# Mutating a minibinder against aspartyl-tRNA synthetase

The target was aspartyl-tRNA synthetase from Paracoccaceae.

Target sequence: MGRRITTLAAALALAVSVGAAGQARAQDAEEPADDLAAIAAEAAPAPDPGVGQVTNLPLPRYVSLKTSEGNARRGPGLTHRIDWVFTRAGMPLRVTAEYEHWRRVEDFEGAGGWVHYALLSGARTAMVVAEMADLHEDPASGSTVTVHAQRGVVVRLLECMRDWCRVSADGNRGWVIKTALWGVDPDEILQ

Starting binder sequence: MIILAEPLFKIKYDKDEDGNDILKLFIYFADEPEPLELILSKDVKTVEDAIKLMEEAVKKRLQ

Predicted starting complex, target first:
């Protein structure tokens, strides 16, 4: 882990959440009372991968976060504890499992959990994971580049060929090599 | 031209070494592949409070 760990002392007033903070503690199913349901949700990936049992759509597949805040829970239900909160509307997420109104998702680092399907959109986006992505005029390595996108830029996927995607970001369009992106499969064609 | 990344962050509900509930804030900057990881104090209980701290940390870095 090459992460810098810095403990930032909160400057927040002590009155924040003092009296009301106990609700999460009291209402969380910290210890799952329905161990069989929790075990089934954790341990049982679909034995026939490739098709979501709820939607009949492919698994895994990419979606995007519709909202600016999305709770990812340990299990598929409001009684399951939150492990992660995603905060970027439009960020790409990878769906790996389905259960009723819940989708198990992961971000570019594998962080995630179960998110309510209403927080997700089928709109396709990708994130630049290279230090810098070149936006080419044509899908070819020798084609002119006048626009670059930094690591962490989220782009809309307009079209994808085998090795290239045409993207839109910040009012600019161009072709990006797929290896610079997270949010599209290597062989995936998008039209 | 260069399209600049907005800071990306995410929040983890976790536990410290003593088993106490804590929040961790992960902040991503374009010039580093690894995030800045902040362990928030026990007084920070909500996502809204964590966002305020993220904003302060980003502002400090830009000075």
């Amino acid at each position: 882990m090459g992460r810098r760990i810095t403990t930032l002392a909160a400057a927040l007033a002590l009155a924040v959440s003092v009296g009301a903070a106990g609700q999460a503690r009291a209402q969380d199913a910290e210890e799952p009372a329905d161990d069989l349901a929790a075990i089934a949700a954790e341990a049982a990936p679909a034995p026939d991968p490739g098709v979501g049992q709820v939607t009949n759509l492919p698994l895994p597949r990419y979606v995007s976060l519709k909202t600016s805040e999305g709770n990812a829970r340990r299990g598929p239900g409001l009684t399951h504890r939150i492990d992660w909160v995603f905060t970027r509307a439009g960020m790409p997420l990878r769906v790996t499992a389905e259960y009723e109104h819940w989708r198990r998702v992961e971000d570019f680092e594998g962080a995630g959990g179960w998110v309510h399907y209403a927080l997700l959109s089928g709109a396709r986006t990708a994130m630049v994971v290279a230090e810098m992505a070149d936006l080419h005029e044509d899908p070819a390595s020798g084609s002119t580049v006048t626009v670059h996108a930094q690591r962490g830029v989220v782009v809309r996927l307009l079209e994808c060929m085998r090795d290239w995607c045409r993207v839109s970001a910040d009012g600019n369009r161009g072709w990006v090599i797929k290896t610079a992106l997270w949010g599209v499969d290597p062989d995936e064609i998008l039209q | 031209m260069i399209i600049l990344a907005e800071p990306l962050f995410k929040i983890k509900y976790d536990k410290d070494e003593d088993g106490n509930d804590i929040l961790k804030l992960f902040i991503y900057f374009a010039d580093e592949p690894e995030p800045l990881e902040l362990i928030l104090s026990k007084d920070v209980k909500t996502v809204e409070d964590a966002i305020k701290l993220m904003e302060e940390a980003v502002k400090k870095r830009l000075q």

All structures and outcomes here came from computed predictions, not from measurements of binding.

## Lys12 to Trp and Leu36 to Val

This mutant was predicted to bind worse than the starting binder, which remained the template. Lys12, in the binder's second strand, had rested against target Trp84. Tryptophan kept that contact and reached target Asp83, but the binder shifted and its Tyr13 stopped packing against Asp83. Val36, in the fourth strand, lost only a glancing contact. The bulky ring may have disturbed its neighbours' fit.

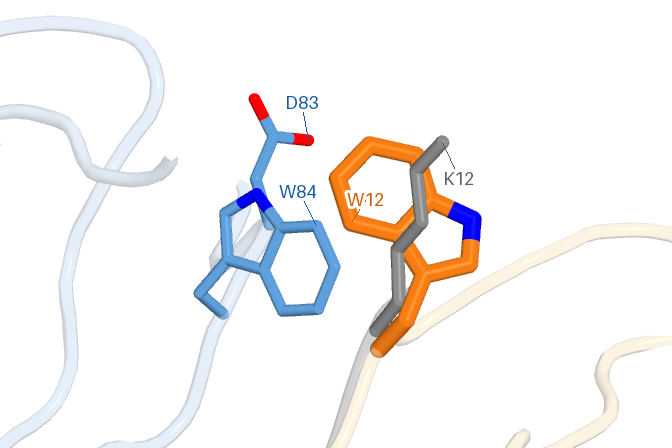
Lys12 to Trp beside target Asp83 and Trp84, with the old side chain gray, the new one orange and target residues blue. In every panel, a dashed line is a polar contact in that particular model; the text follows the consensus of the predictions, so the two can differ.

## Phe26 to Trp and Ala30 to Val

These mutations were predicted to weaken binding greatly. In the binder's third strand, either ring at position 26 lay against target Trp84. In the following loop, Val30 still met target Gln150 but lost alanine's backbone hydrogen bond to target Arg151. Branched valine may have hindered that bond, although the larger ring could also have contributed to the result.

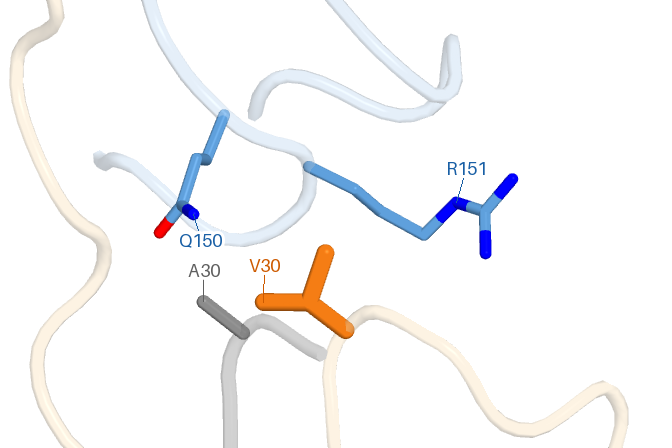
Ala30 to Val beside target Gln150 and Arg151.

## Ile3 to Asn and Ser41 to Val

The pair was predicted to destabilize the complex. Ile3, in the binder's first strand, had nestled among target Val147, Ala149, Val153 and Ala169, its backbone hydrogen-bonded to target His148 and Gln150. Asparagine merely leaned on Gln150, and the strand's pairing slipped. Loop position 41 had no lasting contact either way, so a polar amide in a hydrophobic patch was the likelier cause.

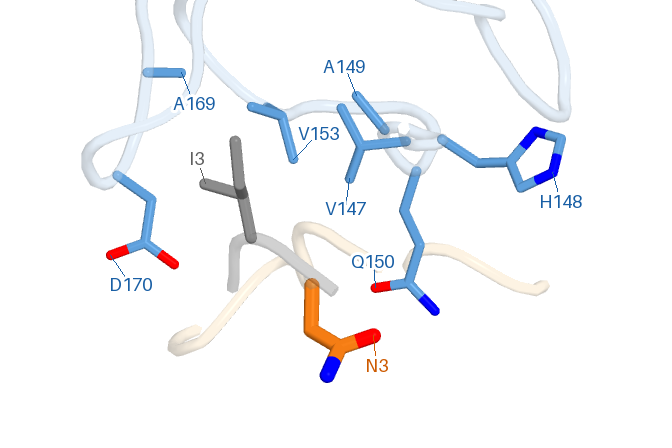
Ile3 to Asn among target Val147, Ala149, Gln150, Val153 and Ala169.

## Lys15 to Glu and Val47 to Phe

Predicted binding stayed about the same. Glu15, in the binder's second strand, turned a like-charge encounter with target Arg81 into a salt bridge. In the helix, Phe47 kept valine's contacts with target Glu69 and Val85 and added Thr87. The binder shifted, and these apparently favorable contacts brought no net benefit, so neither mutation was kept.

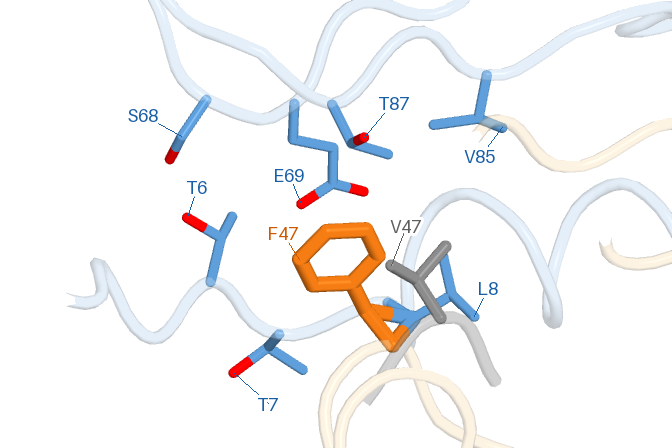
Val47 to Phe near target Glu69, Val85 and Thr87, with the old binder laid onto the new pose.

## Ile11 to Ser and Pro35 to Val

This mutant was predicted to bind far worse. Ser11 preserved the second strand's backbone pairing with target Val85, and binder loop position 35 only grazed the target before and after. Yet the binder moved, and its Met1 lost backbone bonds to target Thr146 and His148. Removing a hydrophobic side chain or a rigid proline may have loosened the fold; the local contacts did not explain so large a loss.

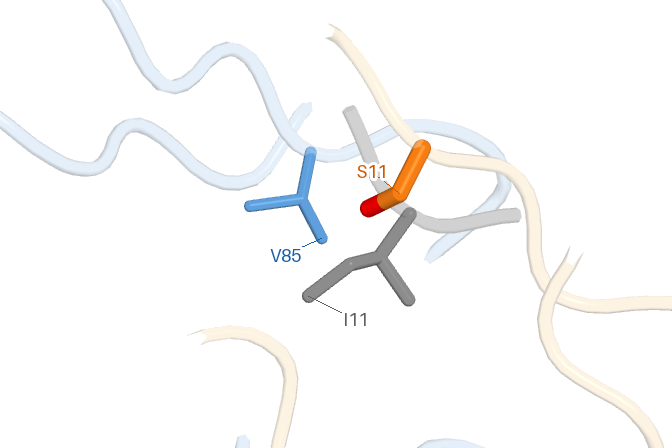
Ile11 to Ser beside target Val85.

## Leu8 to Phe and Ile11 to Leu

Together these second-strand mutations were predicted to strengthen binding, and both entered the template. Phe8 retained leucine's contacts with target Arg88 and Met127 and also reached target Phe108. Leu11 kept the backbone pairing with target Val85 and added packing against it. Fuller hydrophobic contact plausibly helped, though neither mutation could be credited alone.

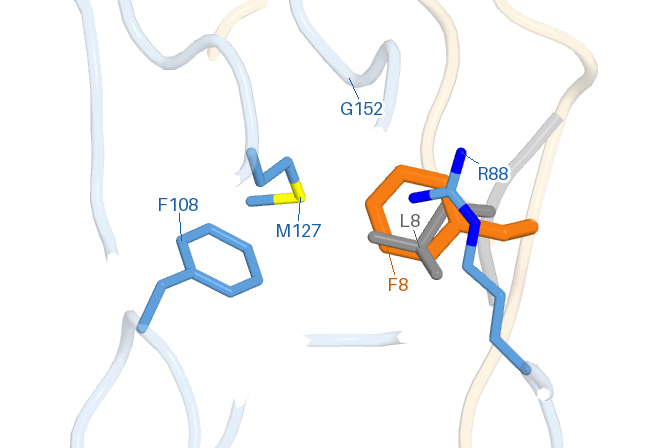
Leu8 to Phe among target Arg88, Phe108 and Met127.

## Leu4 to Asn and Tyr13 to His

The mutant was predicted to bind about as well as the new template and was not kept. Loop residue Asn4 touched target Gln150, as leucine had. In the second strand, His13 kept contact with target Ile82 and backbone pairing with Asp83, while trading packing against Val85 for Asp83. Binder Asp21 also gained a salt bridge to target Arg81, without evident benefit.

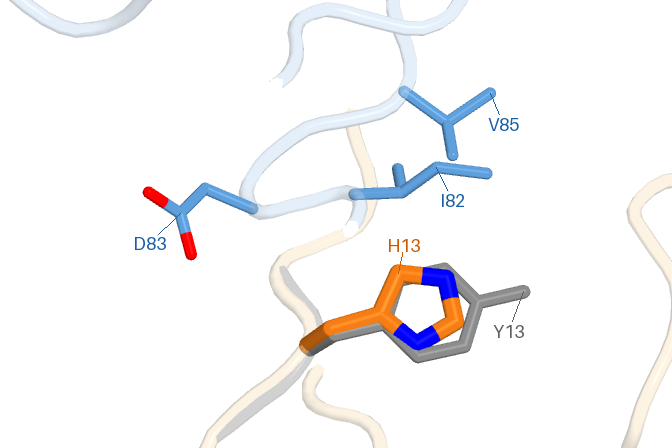
Tyr13 to His beside target Ile82, Asp83 and Val85.

## Ala30 to Ile and Ala57 to Lys

These mutations were predicted to weaken binding. Ile30 lost the backbone hydrogen bond to target Arg151 and scarcely reached target Gln150, while helix position 57 stayed off the interface. As with valine earlier, a branched side chain seemed to suit this binder loop less well than small alanine.

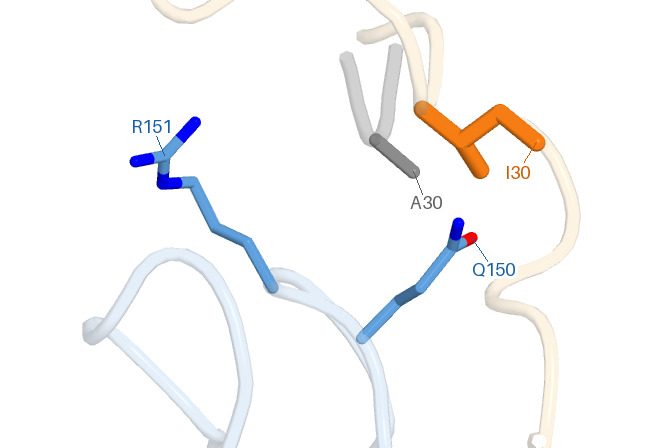
Ala30 to Ile beside target Gln150 and Arg151.

## Glu32 to Lys and Leu53 to Val

This pair was predicted to stabilize the complex and was carried into the template. Loop position 32 only brushed target Arg151 with either charge, and helix position 53 made no lasting target contact. The binder shifted, bringing its Ile2 against target His148 and its Pro33 against Arg151. The benefit may therefore have been indirect, since the mutated residues' own contacts did not explain it.

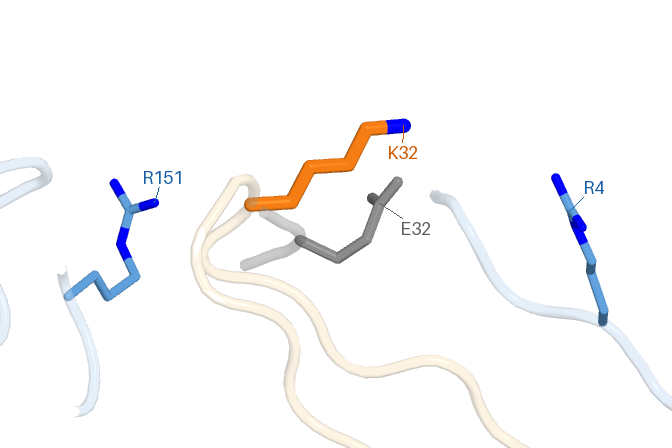
Glu32 to Lys near target Arg4 and Arg151.

## Ile2 to Tyr and Pro33 to Asp

Predicted binding was essentially unchanged, and the template stood. Tyr2, in the first strand, met target Met132 and His148 as isoleucine had. Asp33 replaced proline's packing against target Arg151 with a salt bridge, but binder Ala30 lost its hydrogen bond to that arginine, and binder Ile3 and Leu4 lost some packing. Gains and losses may have cancelled.

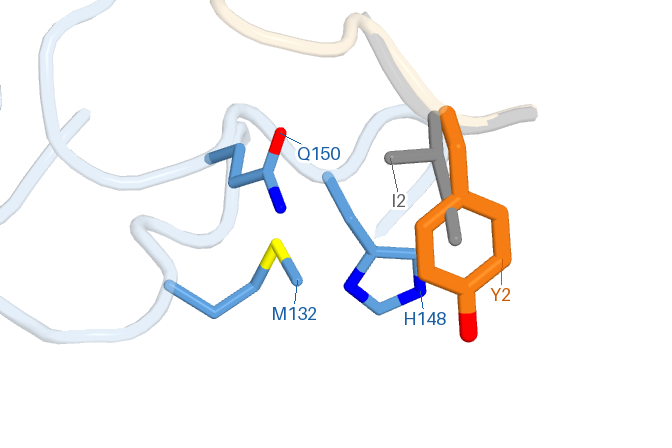
Ile2 to Tyr beside target Met132, His148 and Gln150.

## Lys12 to Phe and Glu34 to Ile

The mutant was predicted to bind worse. Like tryptophan before it, Phe12 touched target Asp83 as well as Trp84, while loop position 34 had no stable contact. The first strand slipped, with binder Ile2 replacing Met1 as the backbone partner of target His148. This second loss suggested that aromatic bulk at position 12 was unhelpful, though it was never tested alone.

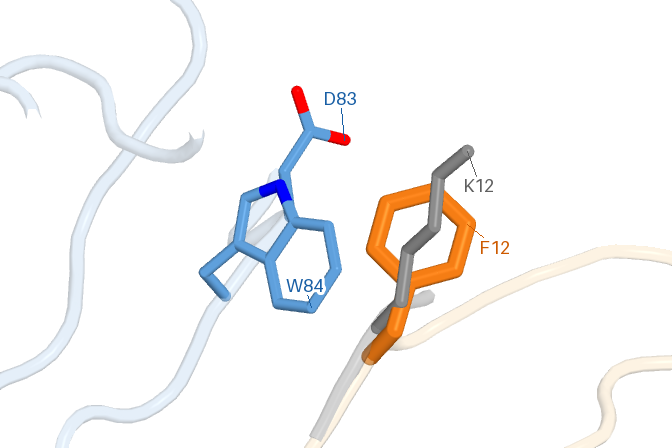
Lys12 to Phe beside target Asp83 and Trp84.

## Lys32 to Asp and Asp49 to Met

These mutations were predicted to leave binding much as it was, and neither was retained. Asp32, like lysine, only skimmed target Arg151, and helix position 49 remained outside the interface. Restoring a negative charge at no apparent cost argued against the charge at position 32 having driven the earlier gain.

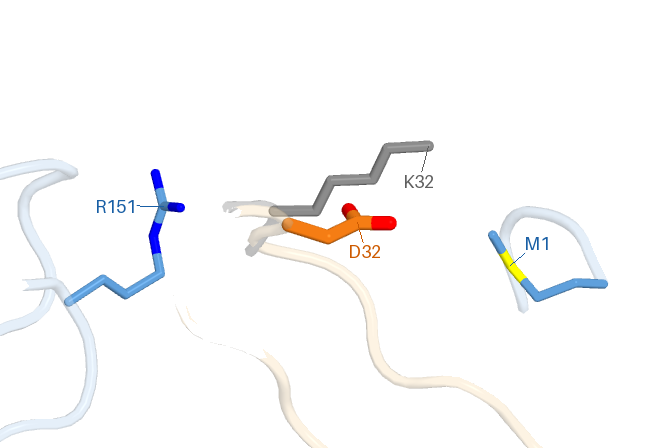
Lys32 to Asp near target Met1 and Arg151.

## Leu38 to Phe and Ser41 to Ala

The combination was predicted to destabilize the complex. Neither position 38, in the binder's fourth strand, nor loop position 41 held a consistent target contact before or after. The binder nevertheless shifted, and its Ile2 parted from target His148. An effect through the binder's own fold was possible, but direct contacts offered no explanation.

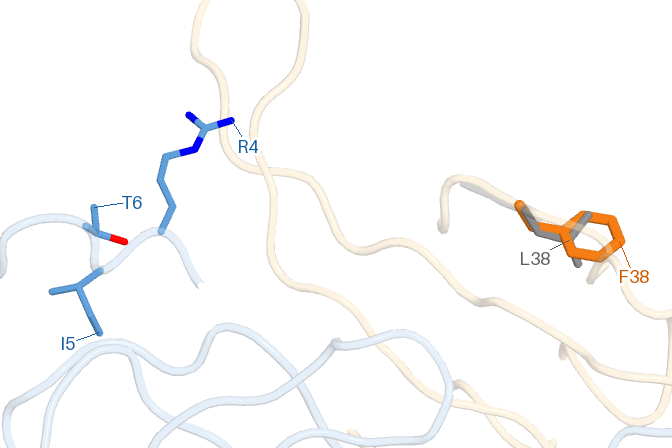
Leu38 to Phe with target Arg4, Ile5 and Thr6.

## Met1 to Gly and Ser41 to Pro

This mutant was predicted to bind about as well as the template, which was retained. Gly1 kept the backbone bond to target His148 but lost the one to Thr146, along with methionine's packing against target Val147 and Asn172. Pro41 stayed clear of the target. The binder's first side chain thus appeared dispensable despite its contacts.

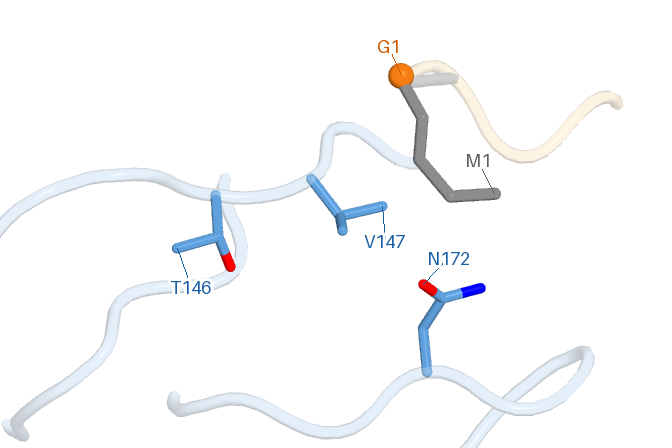
Met1 to Gly beside target Thr146, Val147 and Asn172.

## Phe8 to Asn and Tyr13 to Glu

Replacing both rings was predicted to weaken binding. Asn8 lost target Phe108 and only grazed target Arg88 and Met127. Glu13 kept contact with target Ile82 and the backbone bond to Asp83, but no longer packed against Asp83 or Val85. Reduced nonpolar contact along the second strand was a likely cause, with each mutation's share unresolved.

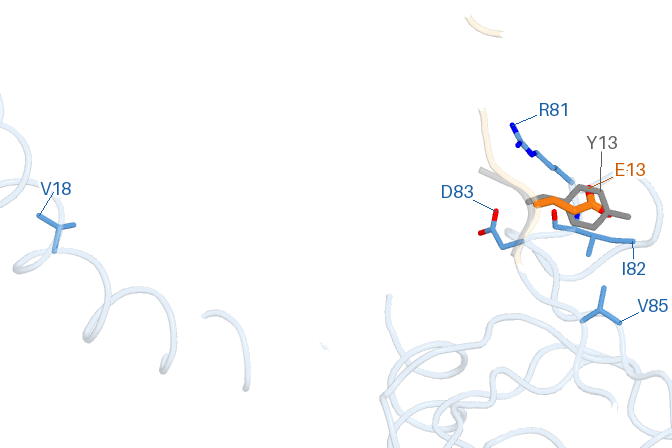
Tyr13 to Glu near target Arg81, Ile82, Asp83 and Val85.

## Phe9 to Tyr and Leu38 to Phe

The mutant was predicted to bind worse. In the second strand, Tyr9 preserved both the packing and the backbone hydrogen bond with target Thr87. Phe38 again made no lasting contact, and binder Ile2 again left target His148. The repeated pattern cast suspicion on Phe38 without clearing the added hydroxyl of Tyr9.

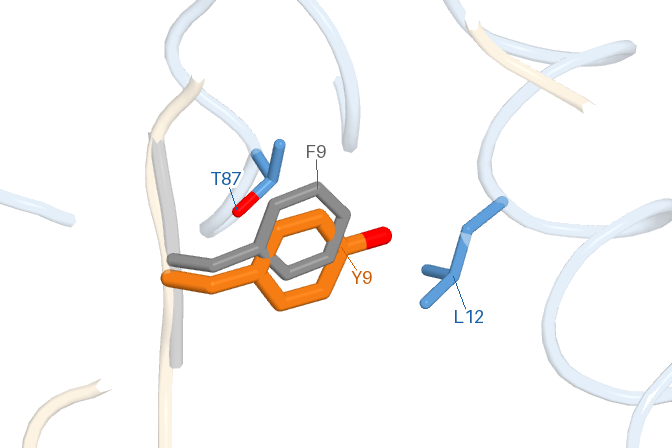
Phe9 to Tyr near target Leu12 and Thr87, with the old binder laid onto the new pose.

## Ile3 to Leu and Phe26 to Leu

These mutations were predicted to have little effect on binding and were not adopted. Leu3 touched less of the target than isoleucine but, unlike asparagine, kept target Val147, Ala149 and Ala169 and the backbone pairing with His148 and Gln150. Leu26 still lay against target Trp84. Leucine apparently supplied enough hydrophobic surface at both sites.

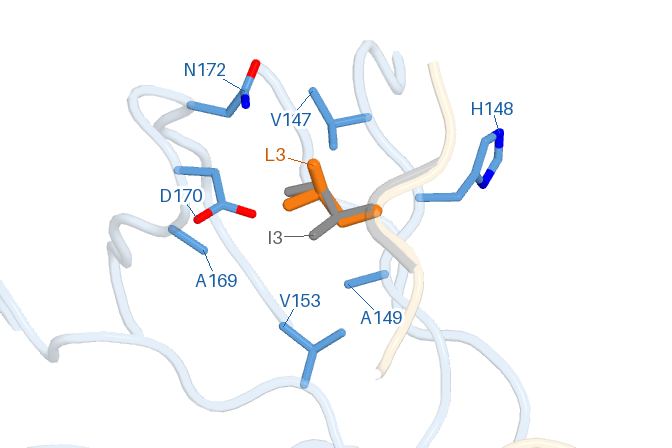
Ile3 to Leu among target Val147, His148, Ala149, Val153 and Ala169.

## Tyr28 to Gln and Leu38 to Asp

This pair was predicted to destabilize the complex severely. Tyr28, in the binder's third strand, had packed against target Phe108 and Glu109 and hydrogen-bonded to the latter. Glutamine kept only a faint contact with Phe108. Asp38 had no stable target partner, but a charge in place of leucine may have disturbed the binder's sheet, so either mutation could have mattered.

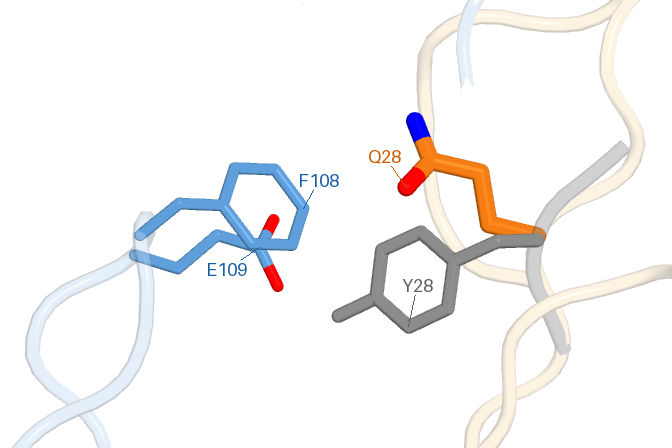
Tyr28 to Gln beside target Phe108 and Glu109.

## The final template

The best design carried Leu8 to Phe, Ile11 to Leu, Glu32 to Lys and Leu53 to Val, and was predicted to bind far better than the starting binder, with a confidently modelled interface.

Final binder sequence: MIILAEPFFKLKYDKDEDGNDILKLFIYFADKPEPLELILSKDVKTVEDAIKVMEEAVKKRLQ

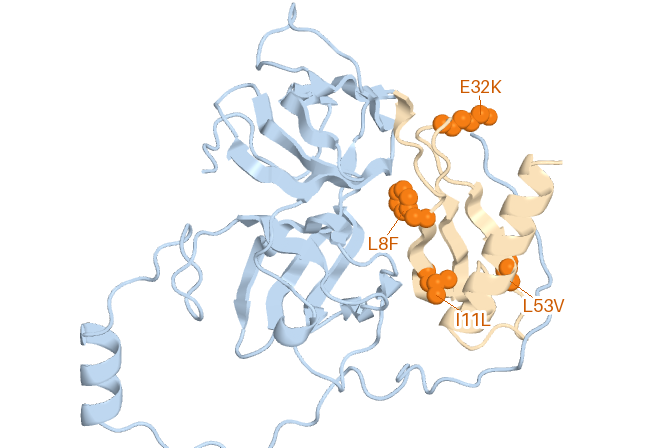
The final complex, with the target pale blue, the binder pale orange and side chains that differ from the start as orange spheres.

## What the target wanted from a binder

The predictions favored two binder strands paired with the target's backbone, the first along target Thr146 to Gln150 and the second along target Asp83 to Thr87. On that framework they favored isoleucine or leucine at binder position 3, and phenylalanine at 8 together with leucine at 11. The best design also kept Tyr28 against target Phe108 and Glu109, small Ala30 beside target Arg151, and a ring at 13, where histidine was tolerated. Binder Lys10 formed salt bridges with target Asp107 and Glu109, but its importance went untested.

The predictions disfavored mutants with small polar residues at binder positions 3, 8 or 11, glutamine at 28, aromatics at 12, branched residues at 30, or replacements for Leu38. Because mutations came in pairs, each warning remained an inference. New salt bridges to target Arg81 or Arg151 brought no net predicted gain, whereas preserved backbone pairing and well-fitted hydrophobic packing accompanied the strongest predicted binding.